The target is the helix-turn-helix domain containing protein from Gordonia, and the binder is a 68-residue minibinder.

Target sequence: MAGDWLVSGDRNQAARDRLYALSTEMIGRDGLDRFDLNDLARRAHCSRATVYRHVGGKRQLLEAVWAFSSTAVVAEVEKSVAGLEGRERALLAITVAVRAIRADPVIRQFVESRRVYAAADTVIHSPTIIATAAELMGLDAADGVQVRFAIRSILSIVTLPPRDPTEERVLIEVLVCAIHPE

Starting binder sequence: SEEEKAFLELAKELIEEAKKERKEAKELADKVKNPKVARRAKIFADIYYGSMIAFLKEEIEEVKKKLK

Predicted starting complex, target first:
């Protein structure tokens, strides 16, 4: 099951990690529509049956790659804001999140597809993601509405890009002022 | 049609199965000693299964439109 490889850590994990890494490269380079399991098996030097055994079908693999890329963005933001607090932490967290989301070739493919609406719905309704975002932005988890507003605003900036980087910085600064108490 | 009705029943079952698997994955994550690893596993589960559920719900609505 998809959840096993996140917490198990040993059985068949190396094979799955290699297949996911190859899939990430292929999706980023060629896009979601052109991604093909036969090509993955060929590049991994294994049979199609072996691919299915480790990752399942194409849809299961795409969902896993998308989820994996998303957790990598969280990790990058967490590393960036270490040691910061308050508005400074929120400003950097949001800035890095927007940049990392745009820079990730897998996430870009999802954002540019019809899947963006399902992704947005998932993010704003996950208590775990809300709590994590609150921590990264230096907000109280009890201020859930402020956190959800920030997440919605970030998604808006990513899916409806500002005219230029100056406008983006202003939008992020306005967001930080709106969500962070004095 | 009978095929469309069968799809609707199957899709609803798959959604409930995904919700159950998500819950089980998050419960397994709670047993992990490292809190950051546990949190990342829970985020992964929410995104993986949440995206799957959202997709299935969209397919259900498309089929319902065809039936009406």
């Amino acid at each position: 099951m998809a959840g096993d490889w996140l917490v198990s850590g040993d059985r068949n994990q190396a094979a799955r990690d290699r297949l996911y890494a190859l899939s990430t490269e292929m999706i980023g380079r060629d896009g979601l529509d052109r991604f093909d399991l036969n090509d993955l098996a060929r590049r991994a030097h294994c049979s199609r049956a072996t691919v299915y055994r480790h990752v399942g079908g194409k849809r299961q693999l795409l969902e896993a790659v998308w989820a994996f890329s998303s957790t990598a963005v969280v990790a990058e933001v967490e590393k960036s804001v270490a040691g910061l607090e308050g508005r400074e932490r929120a400003l950097l967290a949001i800035t890095v999140a927007v940049r990392a989301i745009r820079a990730d070739p897998v996430i870009r493919q999802f954002v540019e597809s019809r899947r963006v609406y399902a992704a947005a719905d998932t993010v704003i309704h996950s208590p775990t993601i809300i709590a994590t975002a609150a921590e990264l932005m230096g907000l109280d988890a009890a201020d859930g509405v402020q956190v959800r507003f920030a997440i919605r605003s970030i998604l808006s900036i990513v899916t409806l890009p500002p005219r230029d980087p100056t406008e983006e910085r202003v939008l992020i600064e306005v967001l930080v002022c709106a969500i962070h108490p004095e | 049609s009978e095929e469309e009705k069968a799809f609707l029943e199957l899709a609803k079952e798959l959604i409930e199965e995904a919700k159950k698997e998500r819950k089980e994955a998050k419960e397994l994550a709670d047993k992990v000693k490292n809190p950051k690893v546990a949190r990342r596993a829970k985020i992964f589960a929410d995104i993986y299964y949440g995206s799957m559920i959202a997709f299935l719900k969209e397919e259900i609505e498309e089929v319902k439109k065809k039936l009406k």

The structures and the outcomes described here are both computed: each effect is a structure prediction model's judgment of the interface, and none has been confirmed by experiment.

## Design 1: D to E at position 46

In the event of D to E at position 46 of the starting binder, affinity for the target was predicted to stay put. D46 sits in the binder's second helix, where it hydrogen-bonded to the target's S126 and packed against it. E46 kept the hydrogen bond, and its packing moved to T128 and I129 of the target. Both side chains are acidic, and the extra length of E probably offered nothing that D lacked. The starting binder remained the best design so far, with D46 in place.

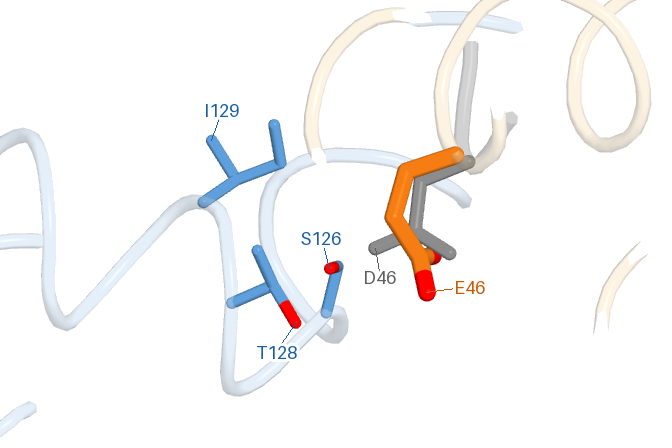
Close-up of D46E, with the old side chain in gray, the new one in orange and target residues S126, T128 and I129 in blue. Here and below, any dashes link polar atoms that lie close in one sampled model; only those that persist from model to model count as bonds in the text.

## Design 2: V to D at position 32 and I to Y at position 47

Here's my read on V to D at position 32 together with I to Y at position 47: probably a large loss in affinity. V32 lies in the loop before the second helix and packed on the target's V7. I47, in the second helix, packed on W66, A67 and I129 of the target. The model could not place the mutated binder with any confidence, so the new contacts are unknown. Both mutations brought polarity to nonpolar surroundings, a likely reason for the loss, but the pair cannot be separated. Neither was carried forward.

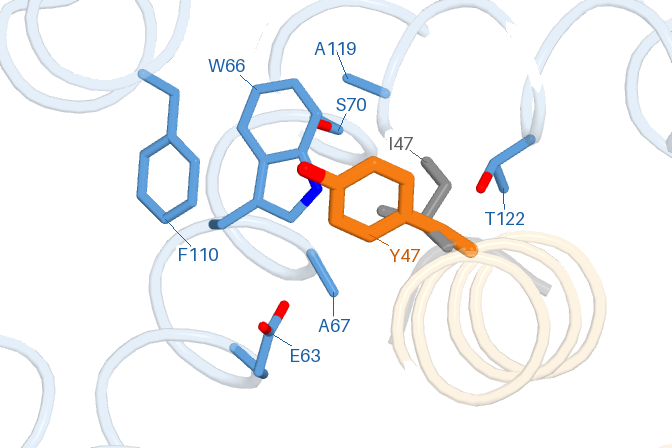
Close-up of I47Y, laid onto the earlier design's pose, with target residues E63, W66, A67, S70, F110, A119 and T122.

## Design 3: R to A at position 39 and F to I at position 44

The next binder carried R to A at position 39 and F to I at position 44, and it was predicted to underperform the best design so far in binding the target. Both residues are in the second helix. R39 formed salt bridges with the target's E78 and E135 and packed on T132. F44 packed on a largely nonpolar group: W5, L6, A64, A67 and F68. With both changed, no reliable placement came back. A39 cannot form a salt bridge, which probably hurt, but how much I44 contributed is unclear. Both mutations were dropped.

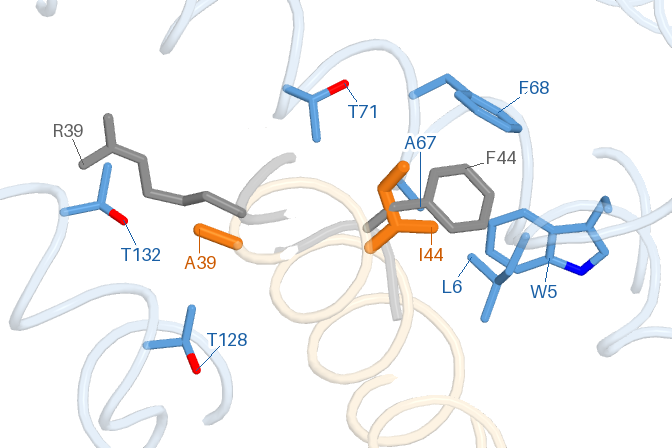
Close-up of F44I and R39A, with target residues W5, L6, A67, F68, T71, T128 and T132.

## Design 4: F to D at position 44 and A to D at position 54

In the event of F to D at position 44 and A to D at position 54, affinity for the target was predicted to fall sharply. F44 packed on W5, L6, A64, A67 and F68 of the target, while A54, further along the same helix, packed on A118. The modelled position of the new complex was too uncertain to read. The likely trouble is that each mutation set a negative charge against mostly nonpolar target residues. The two were tried together, so their shares are unknown, and the best design so far did not change.

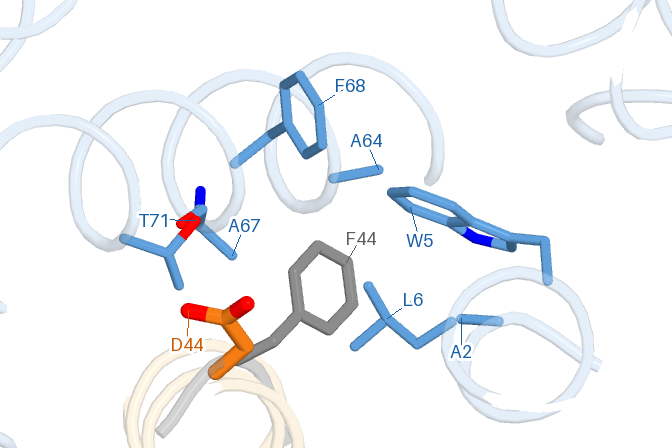
Close-up of F44D, laid onto the earlier design's pose, with target residues A2, W5, L6, A64, A67, F68 and T71.

## Design 5: F to H at position 44

Here's my read on F to H at position 44: probably a loss in affinity. This mutation was made alone, so the effect belongs to position 44. F44 had the same nonpolar neighbors as before, namely W5, L6, A64, A67 and F68 of the target. H44 is also aromatic, yet the model found no placement it could trust. Histidine is more polar than phenylalanine, and that probably suited this greasy patch poorly. F44 stayed.

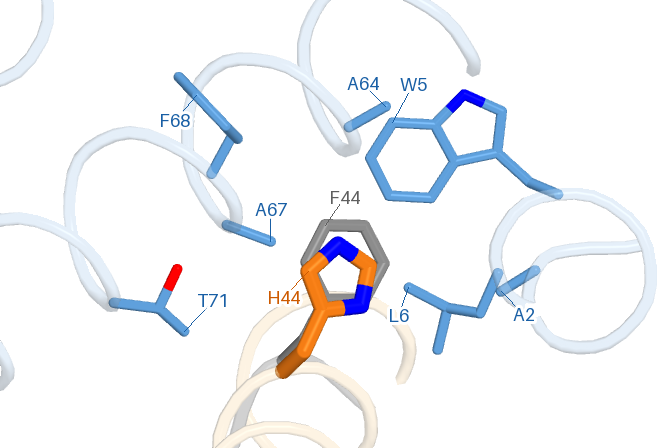
Close-up of F44H, with target residues A2, W5, L6, A64, A67, F68 and T71.

## Design 6: R to K at position 40 and F to Y at position 55

This binder carried R to K at position 40 and F to Y at position 55, and it was predicted to outperform the best design so far in binding the target. Both positions are in the second helix. R40 had only grazed the target's T71 and A75, whereas K40 packed on L6 and T71. F55 had packed on R59 of the target, and Y55 packed on both R59 and R115. Elsewhere, the binder's L28 lost its packing on V7. The added contacts may account for the gain, but nothing here says which mutation mattered. Both were carried forward, making this the new best design so far.

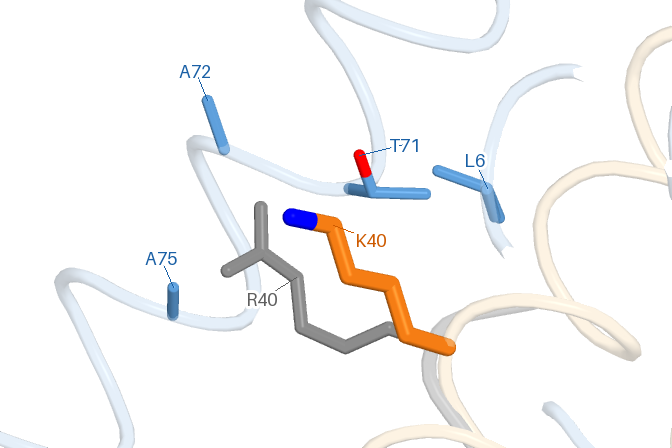
Close-up of R40K, with target residues L6, T71, A72 and A75.

## Design 7: I to L at position 43

In the event of I to L at position 43, affinity for the target was predicted to increase. I43, in the second helix, packed on T71, I129 and T132 of the target. L43 kept T71 and I129 and exchanged T132 for V74. Around it, D46 gained a hydrogen bond to T128 and the backbone of G50 gained one to T122, while R39 lost its packing on T132 and K40 lost its packing on L6 and T71. Leucine is as nonpolar as isoleucine but differently branched, so a better fit is plausible, though this mix of gains and losses does not prove it. L43 was carried forward.

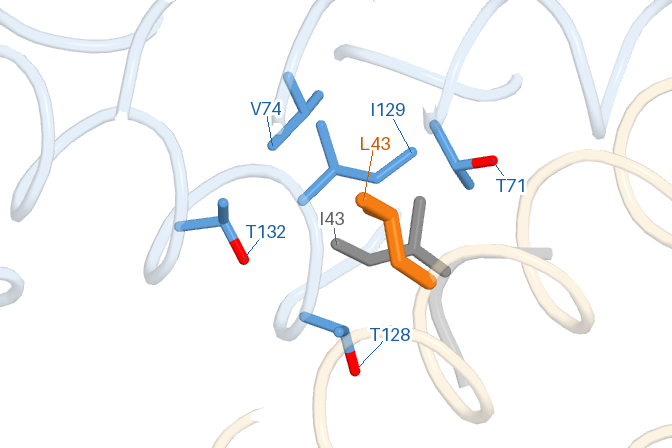
Close-up of I43L, with target residues T71, V74, T128, I129 and T132.

## Design 8: R to K at position 39

Here's my read on R to K at position 39: probably a loss in affinity. In the best design so far, R39 formed a salt bridge with the target's E135. K39 came only marginally near E135, and the salt bridge was gone. Lysine is positively charged too, so the charge by itself was apparently not enough, and losing the salt bridge is the likely cost. R39 stayed.

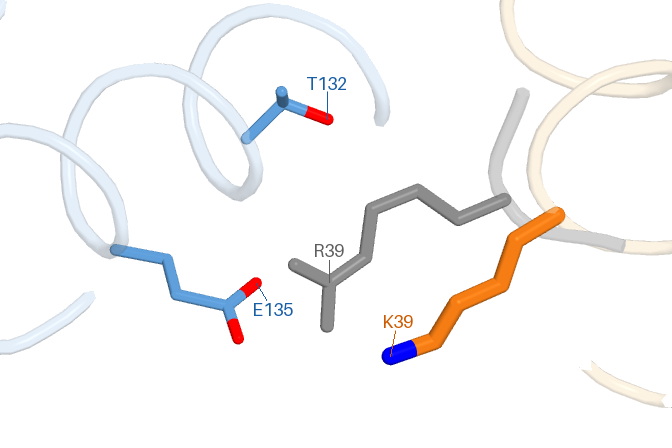
Close-up of R39K, with target residues T132 and E135.

## Design 9: Y to F at position 48 and S to N at position 51

The next binder carried Y to F at position 48 and S to N at position 51, and it was predicted to underperform the best design so far by a wide margin. Y48 packed on Q60, E63 and A64 of the target. One helical turn on, S51 hydrogen-bonded to E63, and its backbone hydrogen-bonded to T122. The model no longer settled on a dependable arrangement. F48 lacks tyrosine's hydroxyl and N51 is larger than serine, so either could have done the damage. Neither was kept.

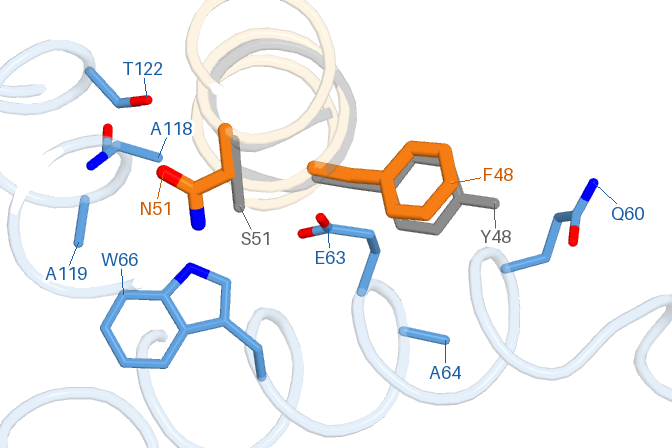
Close-up of Y48F and S51N, laid onto the earlier design's pose, with target residues Q60, E63, A64, W66, A118, A119 and T122.

## Design 10: Y to L at position 55

In the event of Y to L at position 55, affinity for the target was predicted to stay put. Y55 packed on the target's R115, and L55 did the same. With that contact preserved, the ring and hydroxyl of tyrosine were probably not essential here. Y55 stayed in the best design so far.

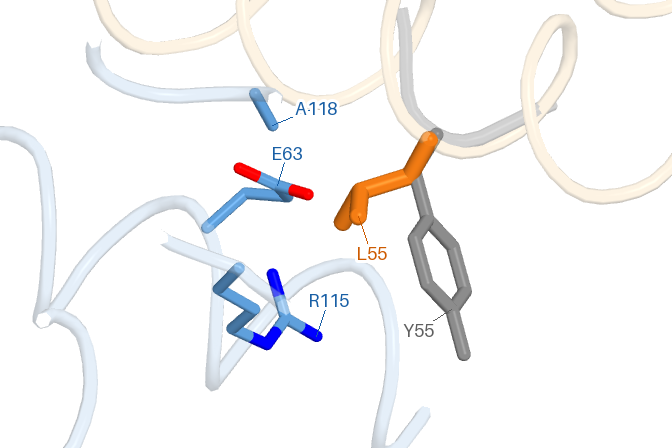
Close-up of Y55L, with target residues E63, R115 and A118.

## Design 11: S to K at position 51

Here's my read on S to K at position 51: probably a large loss in affinity. S51 hydrogen-bonded to the target's E63, while its backbone did so to T122. For K51 the model offered no believable placement. An attraction between lysine and E63 might have been expected, but lysine is much longer than serine, and its bulk was probably the problem. S51 stayed.

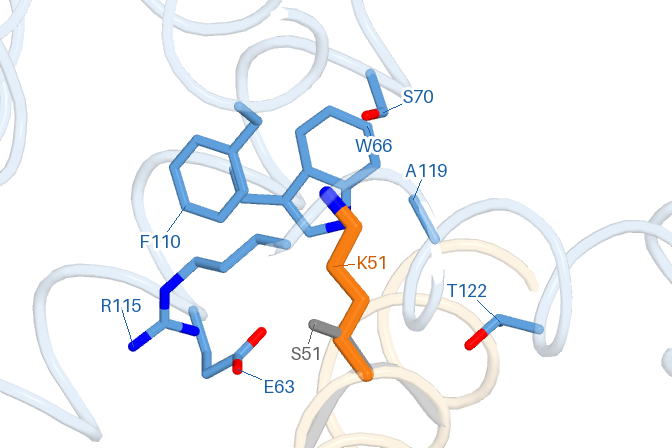
Close-up of S51K, laid onto the earlier design's pose, with target residues E63, W66, S70, F110, R115, A119 and T122.

## Design 12: K to Y at position 40

This binder carried K to Y at position 40, and it was predicted to underperform the best design so far by a wide margin. K40 had only brushed against the target's T71. Y40 packed on V74 and A75, and its side chain hydrogen-bonded to the backbone of A75 and to E78. Judged by those contacts alone, the mutation looks like an improvement. However, the whole binder shifted on the target, which probably cost more than the new contacts returned. K40 stayed.

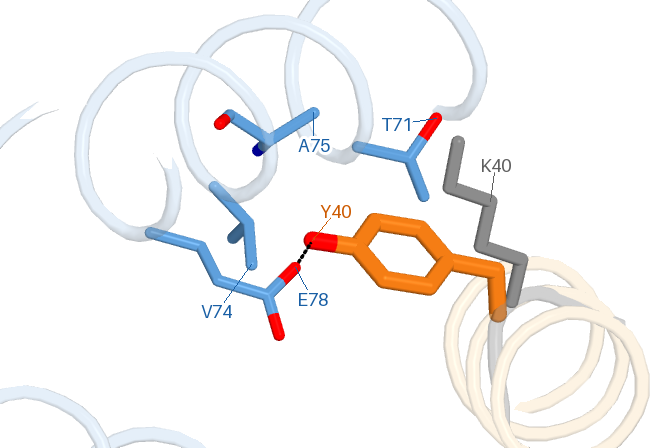
Close-up of K40Y, with the old binder laid onto the new pose and target residues T71, V74, A75 and E78.

## Design 13: Y to W at position 48

In the event of Y to W at position 48, affinity for the target was predicted to fall sharply. Y48 packed on Q60, E63 and A64 of the target, and the model could not position W48 convincingly. Tryptophan is aromatic as well, so aromaticity alone did not satisfy this site. Its larger size, its missing hydroxyl or both may be to blame. Y48 stayed.

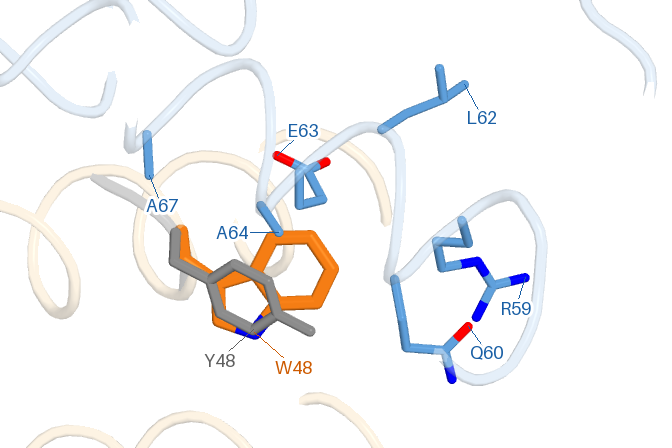
Close-up of Y48W, laid onto the earlier design's pose, with target residues R59, Q60, L62, E63, A64 and A67.

## Design 14: Y to F at position 48

Here's my read on Y to F at position 48, this time made alone: probably a large loss in affinity. The only difference between the two side chains is tyrosine's hydroxyl, so that group probably matters. The contacts do not show why, since Y48 only packed on the target's Q60, E63 and A64, with no hydrogen bond seen. The complex with F48 could not be modelled confidently either. Y48 stayed.

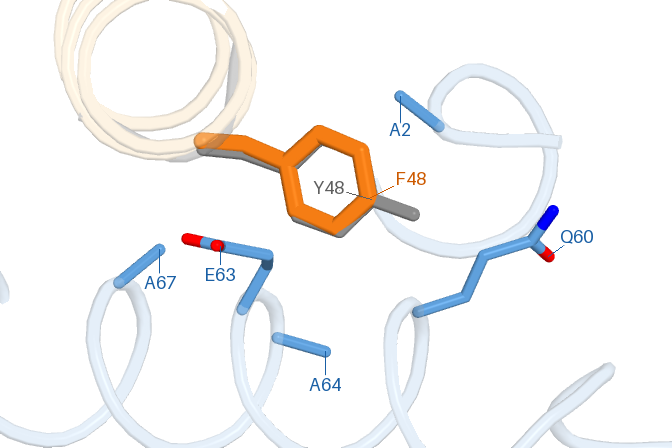
Close-up of Y48F, with target residues A2, Q60, E63, A64 and A67.

## Design 15: Y to F at position 48 and S to V at position 51

The next binder carried Y to F at position 48 and S to V at position 51, and it was predicted to fall far short of the best design so far in binding the target. Y48's packing on Q60, E63 and A64 was at stake, as were S51's hydrogen bond to E63 and its backbone hydrogen bond to T122. No firm placement emerged. V51 cannot make a side-chain hydrogen bond to E63, but F48 alone had already been predicted to do great harm, so V51's share cannot be read. Both mutations were dropped.

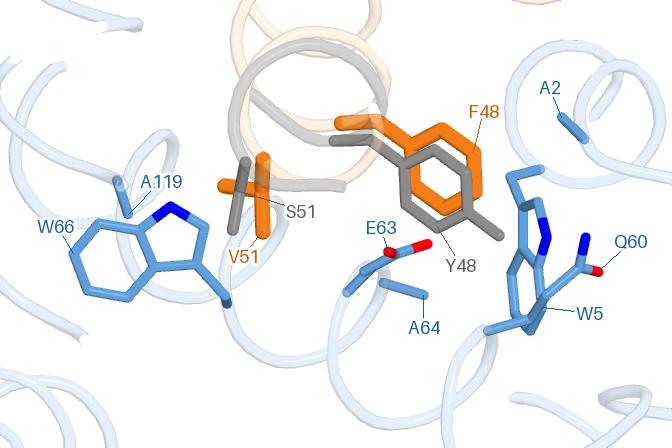
Close-up of Y48F and S51V, with target residues A2, W5, Q60, E63, A64, W66 and A119.

## Design 16: K to Y at position 40 and Y to E at position 48

In the event of K to Y at position 40 and Y to E at position 48, affinity for the target was predicted to fall sharply. K40 had scarcely met T71, and Y48 packed on Q60, E63 and A64 of the target. Where the new side chains would sit stayed unresolved. E48 would bring a negative charge close to the target's own E63, which probably did not help, but Y40 alone had also been predicted to do great harm. The best design so far was unchanged.

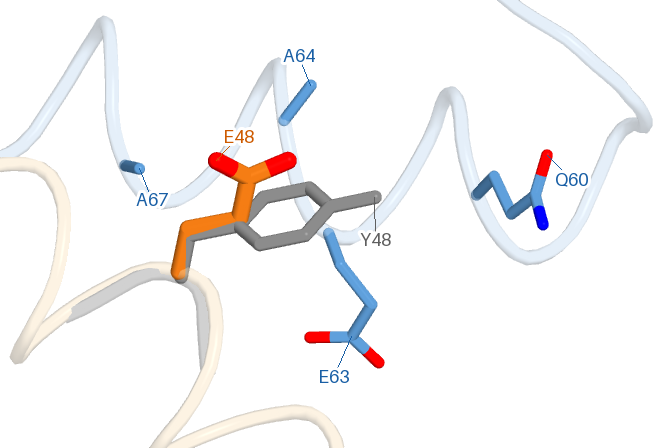
Close-up of Y48E, with target residues Q60, E63, A64 and A67.

## Design 17: I to F at position 47 and E to L at position 58

Here's my read on I to F at position 47 together with E to L at position 58: probably a large gain in affinity. I47 packed on W66, A67 and S70 of the target. F47 kept all three and added T71, V74 and I129, and its backbone hydrogen-bonded to W66. Position 58, near the end of the second helix, hardly met R114, Y117 and A118 either before or after. Nearby, L43 gained packing on T128 and T132 but lost T71, and S51 gained packing on W66. The larger nonpolar ring at position 47 is the likelier source of the gain, but L58 was never tested apart from it. Both mutations were carried forward.

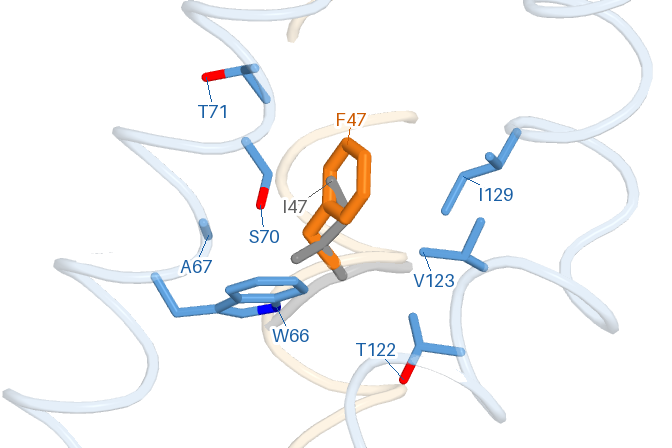
Close-up of I47F, with target residues W66, A67, S70, T71, T122, V123 and I129.

## The best design overall

The last design was the best overall, predicted to bind far better than the starting binder. It carries K40, L43, F47, Y55 and L58.

Final binder sequence: SEEEKAFLELAKELIEEAKKERKEAKELADKVKNPKVARKAKLFADFYYGSMIAYLKLEIEEVKKKLK

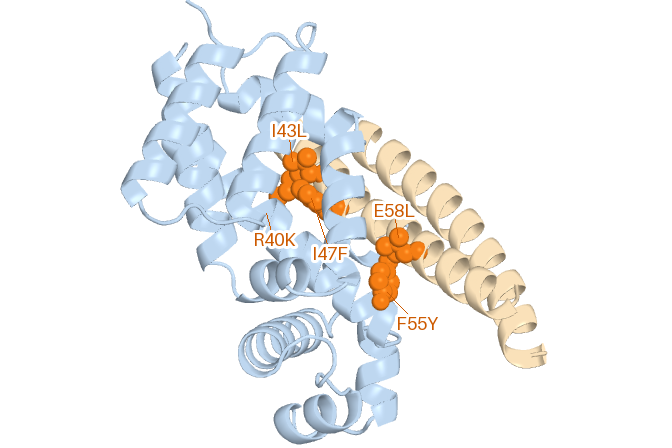
The whole final complex, with the target in pale blue, the binder in pale orange and the side chains that differ from the start as orange spheres.

## What this target wants from a binder

The predictions favor a second helix with a nonpolar face. Position 44 wants phenylalanine, which in the final design packs on the target's W5, A67, F68 and T71; histidine alone was predicted to weaken binding, and isoleucine and aspartate fared badly in company with other mutations. Position 43 favors leucine over isoleucine. Position 47 appears to favor phenylalanine, although its partner at position 58 shares that result, and the tyrosine tried there came with a second mutation too.

Around that face, the predictions favor a few specific polar residues. Position 48 wants tyrosine, since neither phenylalanine nor tryptophan could replace it. Position 51 wants a small serine beside the target's E63, and lysine should be avoided. Position 39 wants arginine, facing E78 and E135, because lysine did not keep the salt bridge. Position 46 accepts either acid.

Position 40 is best kept away from tyrosine, whose extra contacts came with a shifted binder. Position 55 is forgiving, with tyrosine and leucine predicted to be equals. Negative charge at positions 32, 44 and 54 looks risky, though it was only ever tried alongside another mutation.